Side-chain swaps in a minibinder against an MPN domain protein

A loop tryptophan, with a leucine beside it and a helix close by, marks the binding site on this target, an MPN domain-containing protein from Chloroflexota. Variants of a 79-residue minibinder were ranked against it, each made from and compared with the best design so far. Every structure and effect on binding described here came from computation, not experiment.

Target sequence: MVQIKQEFVDDMVAHAKADLPNECCGILAGPSGQVGKVYRMSNVEASPFRFSMDPVELGRVDAEAGDNGWDLQVIYHSHTGSEAYPSDTDVRIAGGTAALWPDVRYVLVSLMDMDNPVVRIFQIADGAVIEEPLEVV

Starting binder: SFDIYFAQLNALFDDATRLLNATPDKDRRRRLRKVYFEMERLDMTMRQNLDRPGDPGFVRYIERLLRMFARELKAIDNE

The predicted pose of the binder on its target:
């Protein structure tokens, strides 16, 4: 499981709101099971329905995290009009990243209800979605 | 056409993925990921220039990078 300070949860929600009407996406990096930094990433799809990260940006973030002795702990994105649960497309995308970061968790931020954002965290492996408790610290 | 170069690049992606799946060492994994993202960059560059397969300077650039990626993956595998 990954422990996430409230300030980082708030940052992900703020990022999701700031990128409307498009989905946002980003990275949380830190020591094993923890988060030390949020990287707000560009959604190269610029879409309210899909996200995709720029591989150059992703490579730079991975290198910076490694220089700190950290790894990528969370990949997050937002849903603008649906629940905080991975879509079939999200599961396929996670399948593509599994070799690179096999232990990474996926966080979804739903803005379906703007007044009550929902944040959920998942493992996605071999096409299976397993929800974990969100450990806010 | 870039078809043969995309096929070579796809084979290199397969090799990198196989090495990533077989390698528990974090330092080797990070070096493999670096090569992987450089290969992604070449893939993007080629897709952005699909109309230039007759440019010999660009072709030499592609061929040089493909050889470099193959050598880098082999070097990491041999450690």
């Amino acid at each position: 499981m990954v422990q996430i300070k409230q300030e980082f949860v708030d940052d992900m929600v703020a990022h999701a709101k700031a990128d409307l009407p498009n989905e946002c996406c980003g990275i949380l990096a830190g020591p094993s099971g923890q988060v030390g930094k949020v990287y707000r990433m560009s959604n190269v799809e610029a879409s309210p329905f899909r996200f995709s990260m720029d591989p150059v940006e992703l490579g730079r973030v991975d290198a910076e995290a490694g220089d700190n002795g950290w790894d990528l702990q969370v990949i997050y994105h937002s849903h603008t009009g649906s629940e905080a649960y991975p879509s079939d497309t999200d599961v396929r995308i996670a399948g593509g990243t599994a070799a690179l970061w096999p232990d990474v968790r996926y966080v979804l931020v739903s803005l379906m209800d703007m007044d009550n954002p929902v944040v959920r965290i998942f493992q996605i492996a071999d096409g299976a979605v397993i929800e974990e408790p969100l450990e806010v610290v | 056409s870039f078809d043969i170069y995309f096929a070579q690049l796809n084979a290199l992606f397969d090799d990198a993925t196989r090495l990533l799946n077989a390698t528990p060492d974090k330092d080797r994994r990070r070096r493999l990921r670096k090569v992987y993202f450089e290969m992604e960059r070449l893939d993007m560059t080629m897709r952005q220039n699909l109309d230039r397969p007759g440019d010999p300077g660009f072709v030499r650039y592609i061929e040089r990078l493909l050889r470099m990626f193959a050598r880098e993956l082999k070097a990491i595998d041999n450690e």

The starting binder met the target through its second helix. Binder Arg29, Arg33 and Tyr36 gathered around target Leu100, while binder Phe37, Glu40 and Met44 lay against target Pro55. Both Arg33 and Phe37 touched the target's tryptophan, Trp101.

Round 1 assessed R33F, and the computed verdict was strongly detrimental. Binder Arg33 had formed a salt bridge with target Asp62, rested against Leu100 and Trp101, and hydrogen-bonded to the Leu100 backbone. Phenylalanine can make neither polar interaction, and the variant had no reliable binding mode.

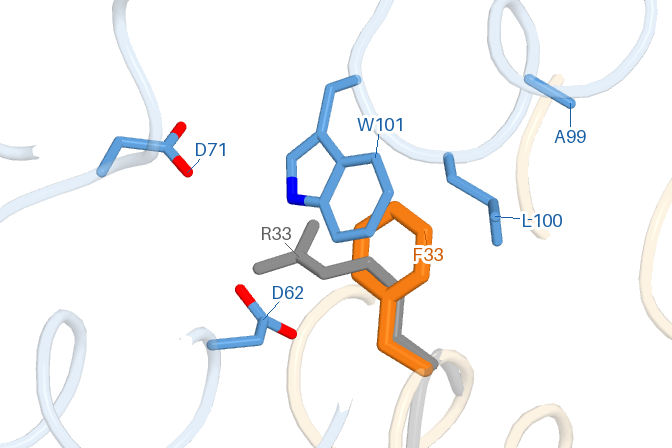
R33F overlaid on the earlier pose, with the old side chain in gray, the new one in orange, and target Asp62, Asp71, Ala99, Leu100 and Trp101 in blue. Only one of the repeated predictions is pictured each time, with dashes for its possible hydrogen bonds; a bond that most other predictions lack is treated as absent in the text.

In round 2, R33W seemed to diminish predicted affinity sharply. The complex could not be modelled with confidence. Tryptophan offers a broad surface and a hydrogen-bond donor, but these apparently could not replace a positive charge beside target Asp62.

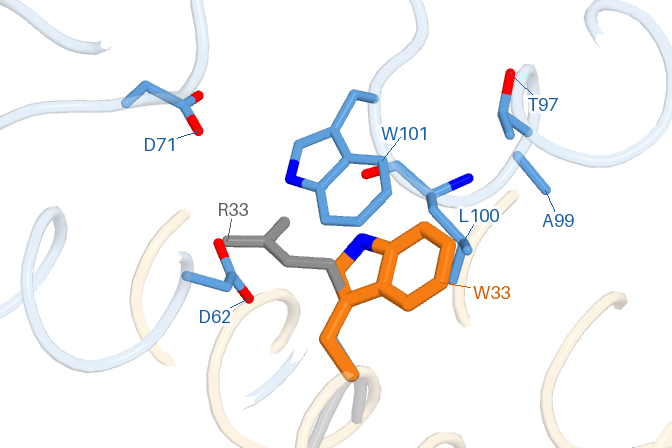
R33W overlaid on the earlier pose, near target Asp62, Leu100 and Trp101.

Round 3, F37G, gave a large loss in predicted affinity. The binder's Phe37 ring had covered target Pro55, Leu58, Gly59 and Trp101, and without it the binder's placement was uncertain. Glycine removes that nonpolar surface and may also loosen helix 2.

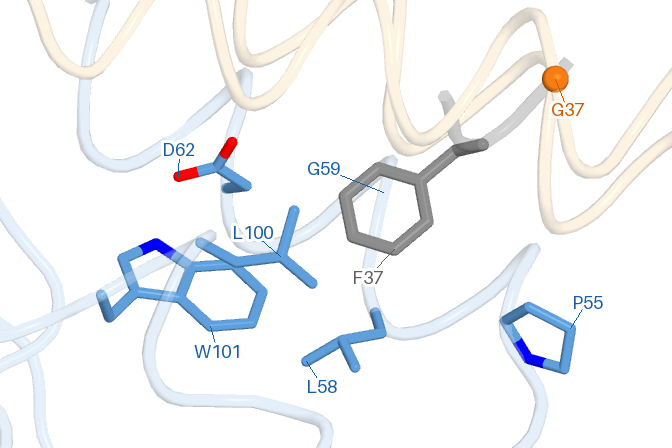
F37G overlaid on the earlier pose, near target Pro55, Leu58, Gly59 and Trp101.

In round 4, Y36M greatly lowered modelled affinity. Binder Tyr36 had leaned on target Leu100, and the methionine variant found no convincing fit. A rigid ring may support that leucine better than a flexible chain, although this contact alone hardly explains so large a drop.

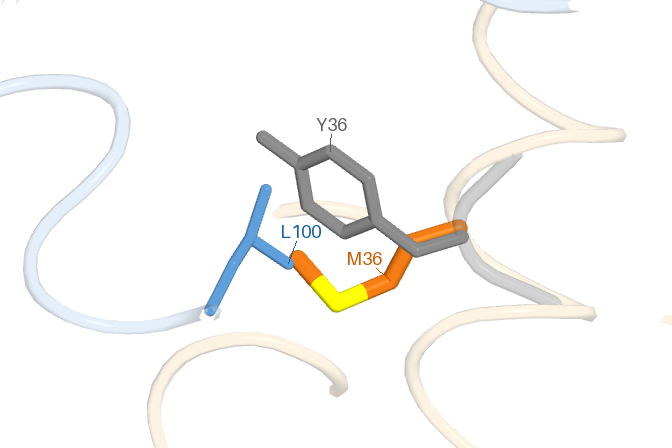
Y36M overlaid on the earlier pose, beside target Leu100.

Predicted binding after M44L, in round 5, was stronger. The methionine had touched target Pro55, whereas leucine lay against target Phe49. Binder Tyr36 also gained packing and a hydrogen bond with target Arg50, and binder Phe37 traded target Pro55 for Asp62. The branched nonpolar side chain may have seated the helix better, and the swap was kept.

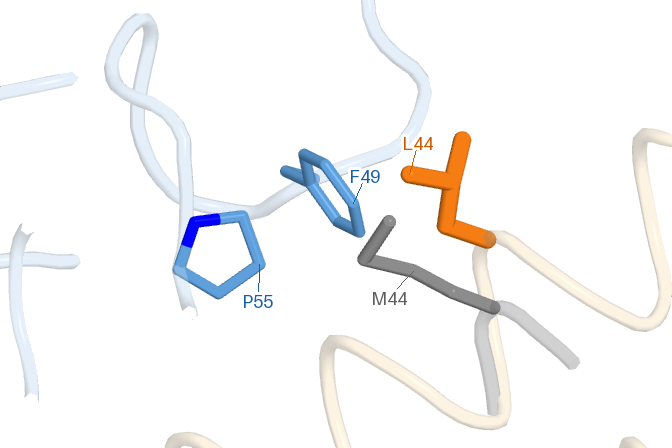
M44L with target Phe49 and Pro55.

In round 6, L20Y appeared to leave computed affinity far lower. Leu20, on binder helix 1, had touched target Ala99, and the tyrosine variant could not be placed reliably. The larger ring probably lacked room there.

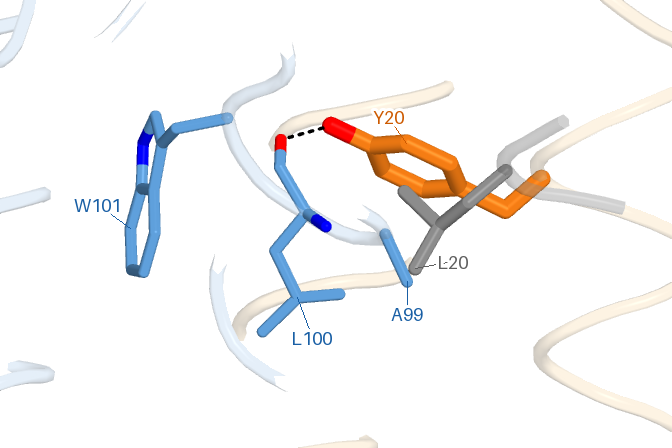
L20Y with target Ala99, Leu100 and Trp101.

Round 7 tested F37S, which was predicted to be highly detrimental. Binder Phe37 had been nestled among target Leu58, Gly59, Asp62 and Trp101, and serine yielded no trustworthy complex. Together with the glycine result, this suggested that the patch needs a large hydrophobic side chain.

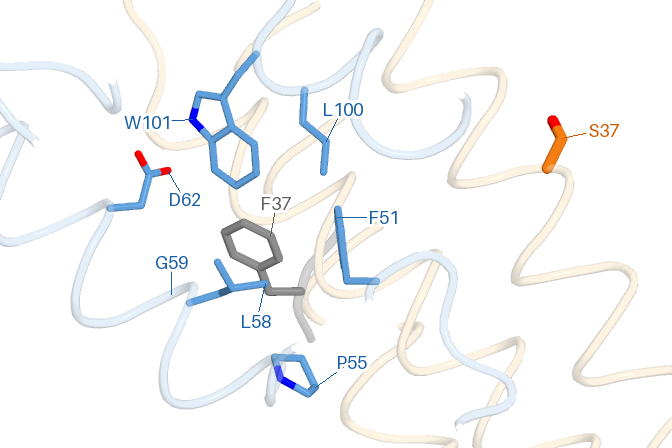
F37S overlaid on the earlier pose, near target Leu58, Gly59, Asp62 and Trp101.

In round 8, R41H seemed to enhance modelled affinity. On binder helix 2, arginine had touched only target Val56, while histidine reached Pro55 as well. Binder Leu44 also picked up Pro55, although Tyr36 let go of target Arg50 and Arg33 lost its hydrogen bond to the target backbone. A compact ring may suit this small nonpolar surface well enough to outweigh those losses. His41 was carried forward with Leu44.

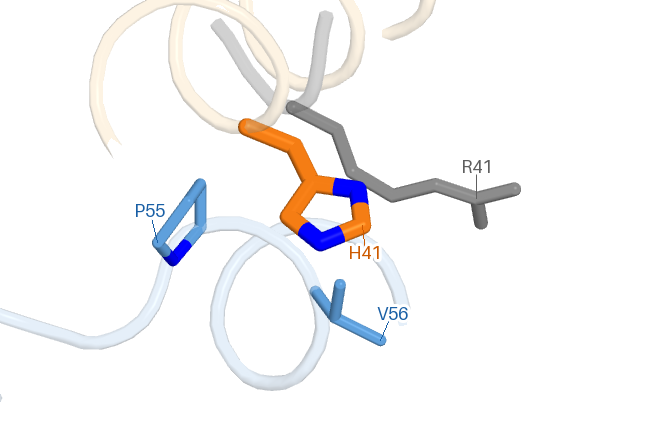
R41H with target Pro55 and Val56.

Round 9, R33N, brought a steep loss in predicted affinity. Binder Arg33 had still held its salt bridge to target Asp62 and its packing against Leu100 and Trp101, and no dependable arrangement emerged without it. Asparagine is polar but neutral, and probably too short for that role.

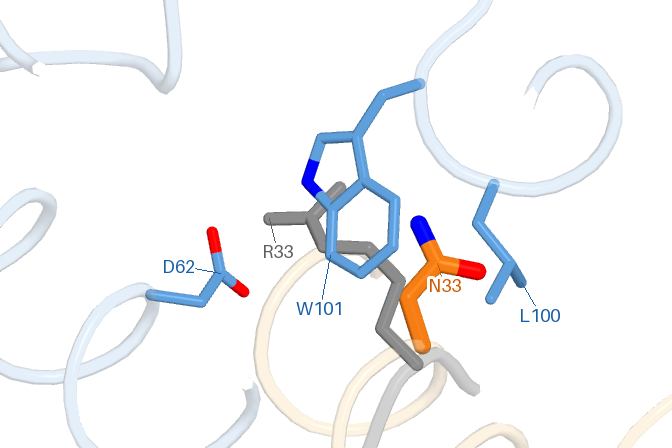
R33N with target Asp62, Leu100 and Trp101.

In round 10, R33V cut expected affinity severely. The binding geometry was again unresolved. Valine has neither the charge to pair with target Asp62 nor arginine's reach, and its branching near the backbone is generally unfavorable in helices.

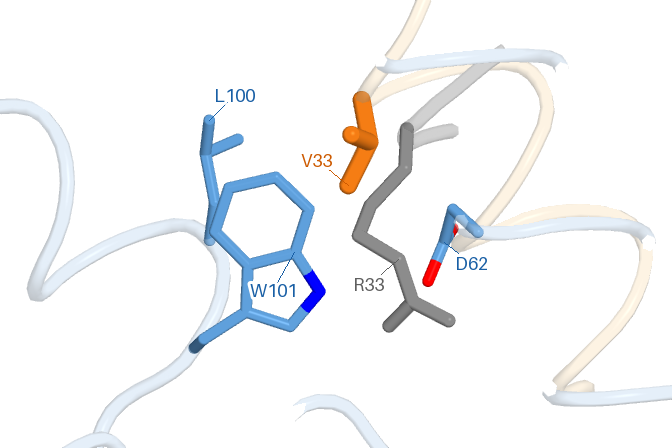
R33V with target Asp62, Leu100 and Trp101.

Computed binding after E40R, in round 11, was about the same. Either side chain rested on target Pro55. Binder Arg33 regained its hydrogen bond to the target Leu100 backbone, while binder Phe37 lost touch with target Asp62. Tolerance of a charge reversal suggested that position 40 worked mainly through the hydrocarbon part of its side chain. The best design so far was unchanged.

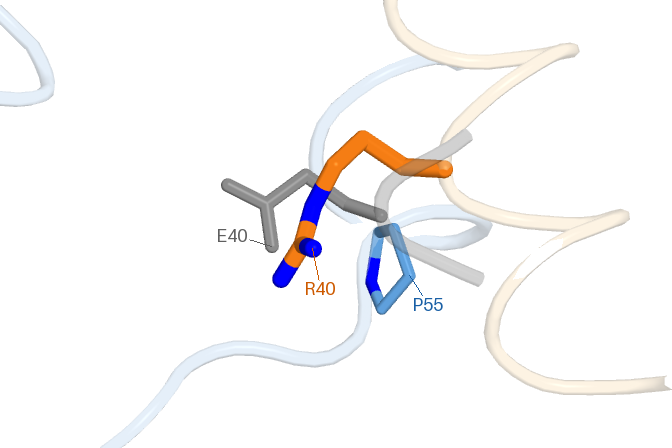
E40R beside target Pro55.

In round 12, E40H appeared to leave predicted affinity lower. Histidine still touched target Pro55, but contacts shifted elsewhere. Binder Arg33 gained a salt bridge to target Asp71 and a hydrogen bond to the Leu100 backbone. Binder Arg29 lost its own bond to that backbone and met target Pro102, while binder Phe37 parted from target Asp62. These mixed changes did not clearly explain the decline.

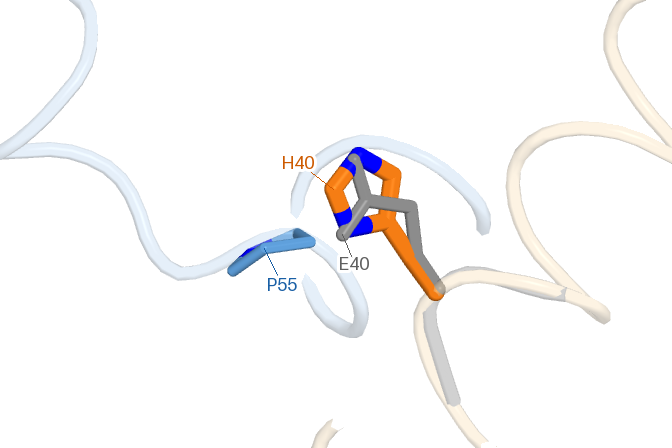
E40H beside target Pro55, with the old binder overlaid on the new pose.

Round 13 assessed L44S, and the modelled effect was detrimental. Binder Leu44 had covered target Pro55, whereas serine made no lasting contact. Binder Arg30 gained a salt bridge to target Asp62 and hydrogen bonds to the backbones of Asp62 and Trp70, but these apparently did not repay the lost hydrophobic packing.

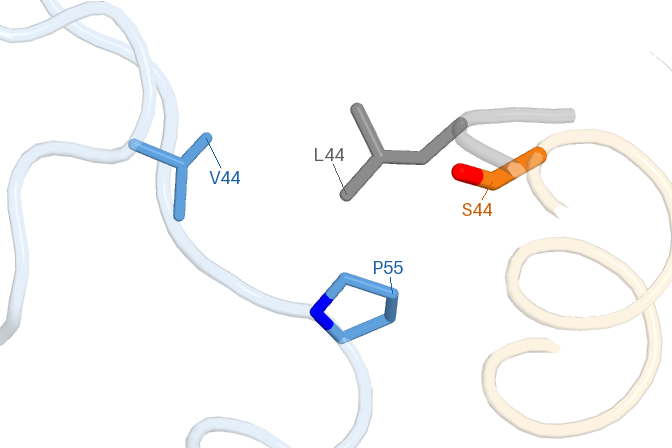
L44S with target Val44 and Pro55.

In round 14, E40M seemed to enhance predicted affinity. Methionine kept the contact with target Pro55 and extended to Phe51, and binder Leu20 additionally reached target Leu100. A flexible nonpolar chain probably suits this aromatic and proline surface better than the polar ends of glutamate, arginine or histidine. Met40 joined His41 and Leu44 in the best design so far.

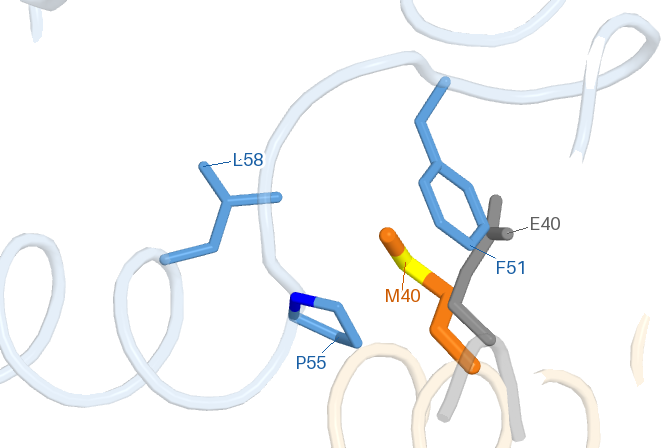
E40M with target Phe51, Pro55 and Leu58.

Round 15 repeated R33N on this new background and gave a large loss in computed affinity. Asparagine kept contact with target Leu100 but gave up Trp101 and Asp62, including the salt bridge. Binder Phe37 now touched Leu100 too, yet neither that nor Met40 appeared to compensate for the missing arginine.

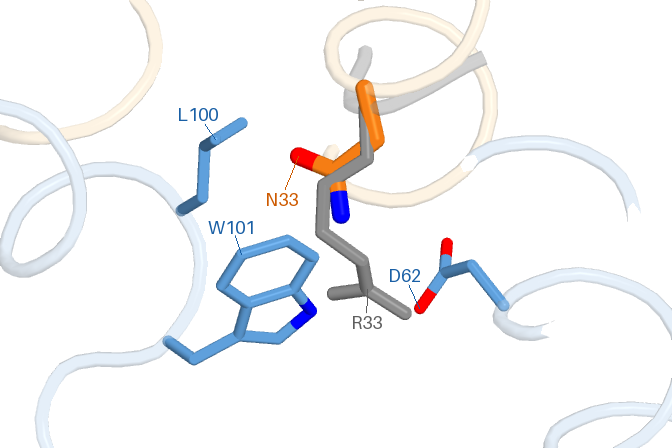
R33N with target Asp62, Leu100 and Trp101.

In round 16, R30Q kept predicted affinity essentially unchanged. Arg30, on binder helix 2, had hydrogen-bonded to the backbone of target Ala63, lain against Gly66 and formed a salt bridge with Asp67. Glutamine only grazed target Asp62 and Ala63. The lost interactions presumably added little, as is common for charged contacts exposed to water. The swap was not kept.

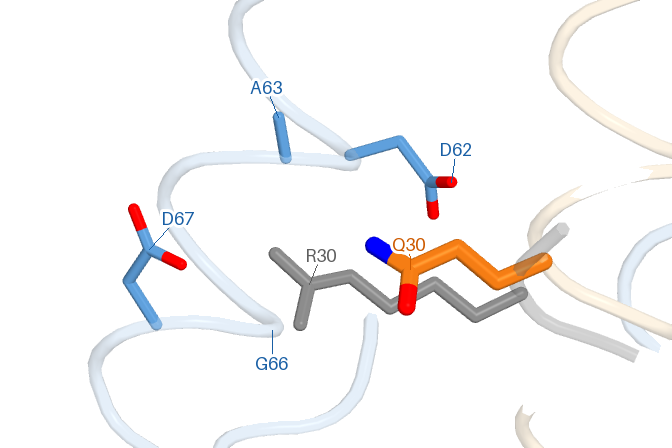
R30Q with target Asp62, Ala63, Gly66 and Asp67.

Modelled binding after Y5F, in round 17, was about the same. Neither ring at this position on binder helix 1 made sustained contact with the target, so the hydroxyl probably mattered little. Binder Met40 gained a contact with target Leu58 to no evident benefit, and Tyr5 stayed.

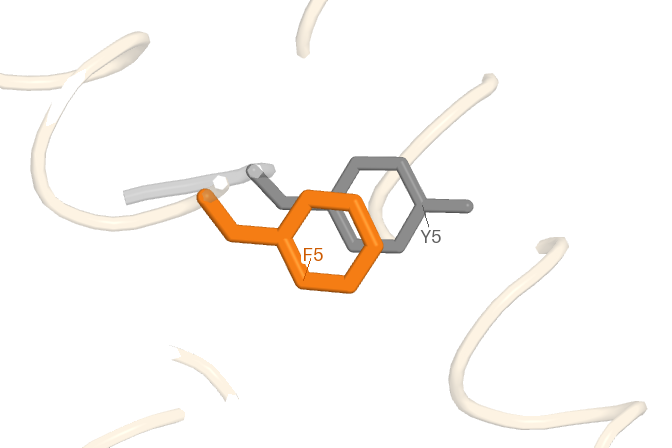
Y5F, with no target residue near enough to be drawn.

The best design overall was E40M+R41H+L44 in place of Met44, that is, E40M+R41H+M44L. It ranked far above the start in predicted binding, and its interface was modelled with confidence.

Final binder: SFDIYFAQLNALFDDATRLLNATPDKDRRRRLRKVYFEMMHLDLTMRQNLDRPGDPGFVRYIERLLRMFARELKAIDNE

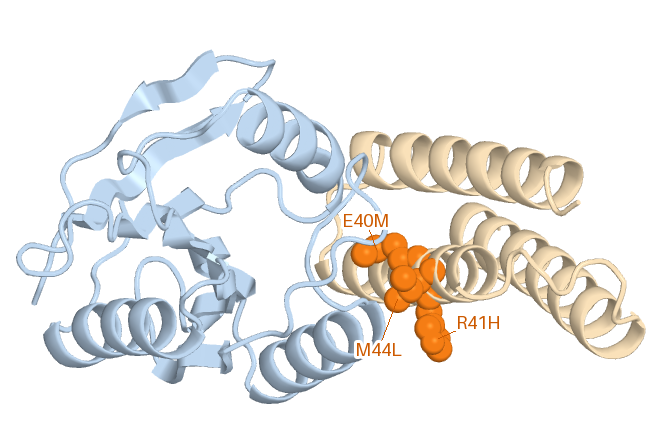
The whole final complex, with the target in pale blue, the binder in pale orange and the E40M+R41H+M44L side chains as orange spheres.

For this target, the predictions favored a helix anchored by arginine at binder position 33 and phenylalanine at 37. The arginine paired with target Asp62 while lying along Leu100 and Trp101, and the phenylalanine covered target Leu58, Gly59, Asp62 and Trp101. Around target Ala99 and Leu100, they favored keeping binder Leu20 and Tyr36, though only one alternative was tried for each. Binder Arg29 hydrogen-bonded to the backbone there but was never varied.

Farther along the helix, the predictions favored closer packing on the target's nonpolar surface: methionine at 40 against target Phe51 and Pro55, histidine at 41 against Val56, and leucine at 44 against Ala46 and Pro55 in the final model. They disfavored aromatic or short neutral residues at 33, tiny residues at 37, tyrosine at 20, methionine at 36, histidine at 40 and serine at 44. Binder positions 5 and 30 tolerated the swaps tried, so the salt bridge to target Asp67 looked dispensable, while every replacement of binder Arg33 carried a heavy predicted cost.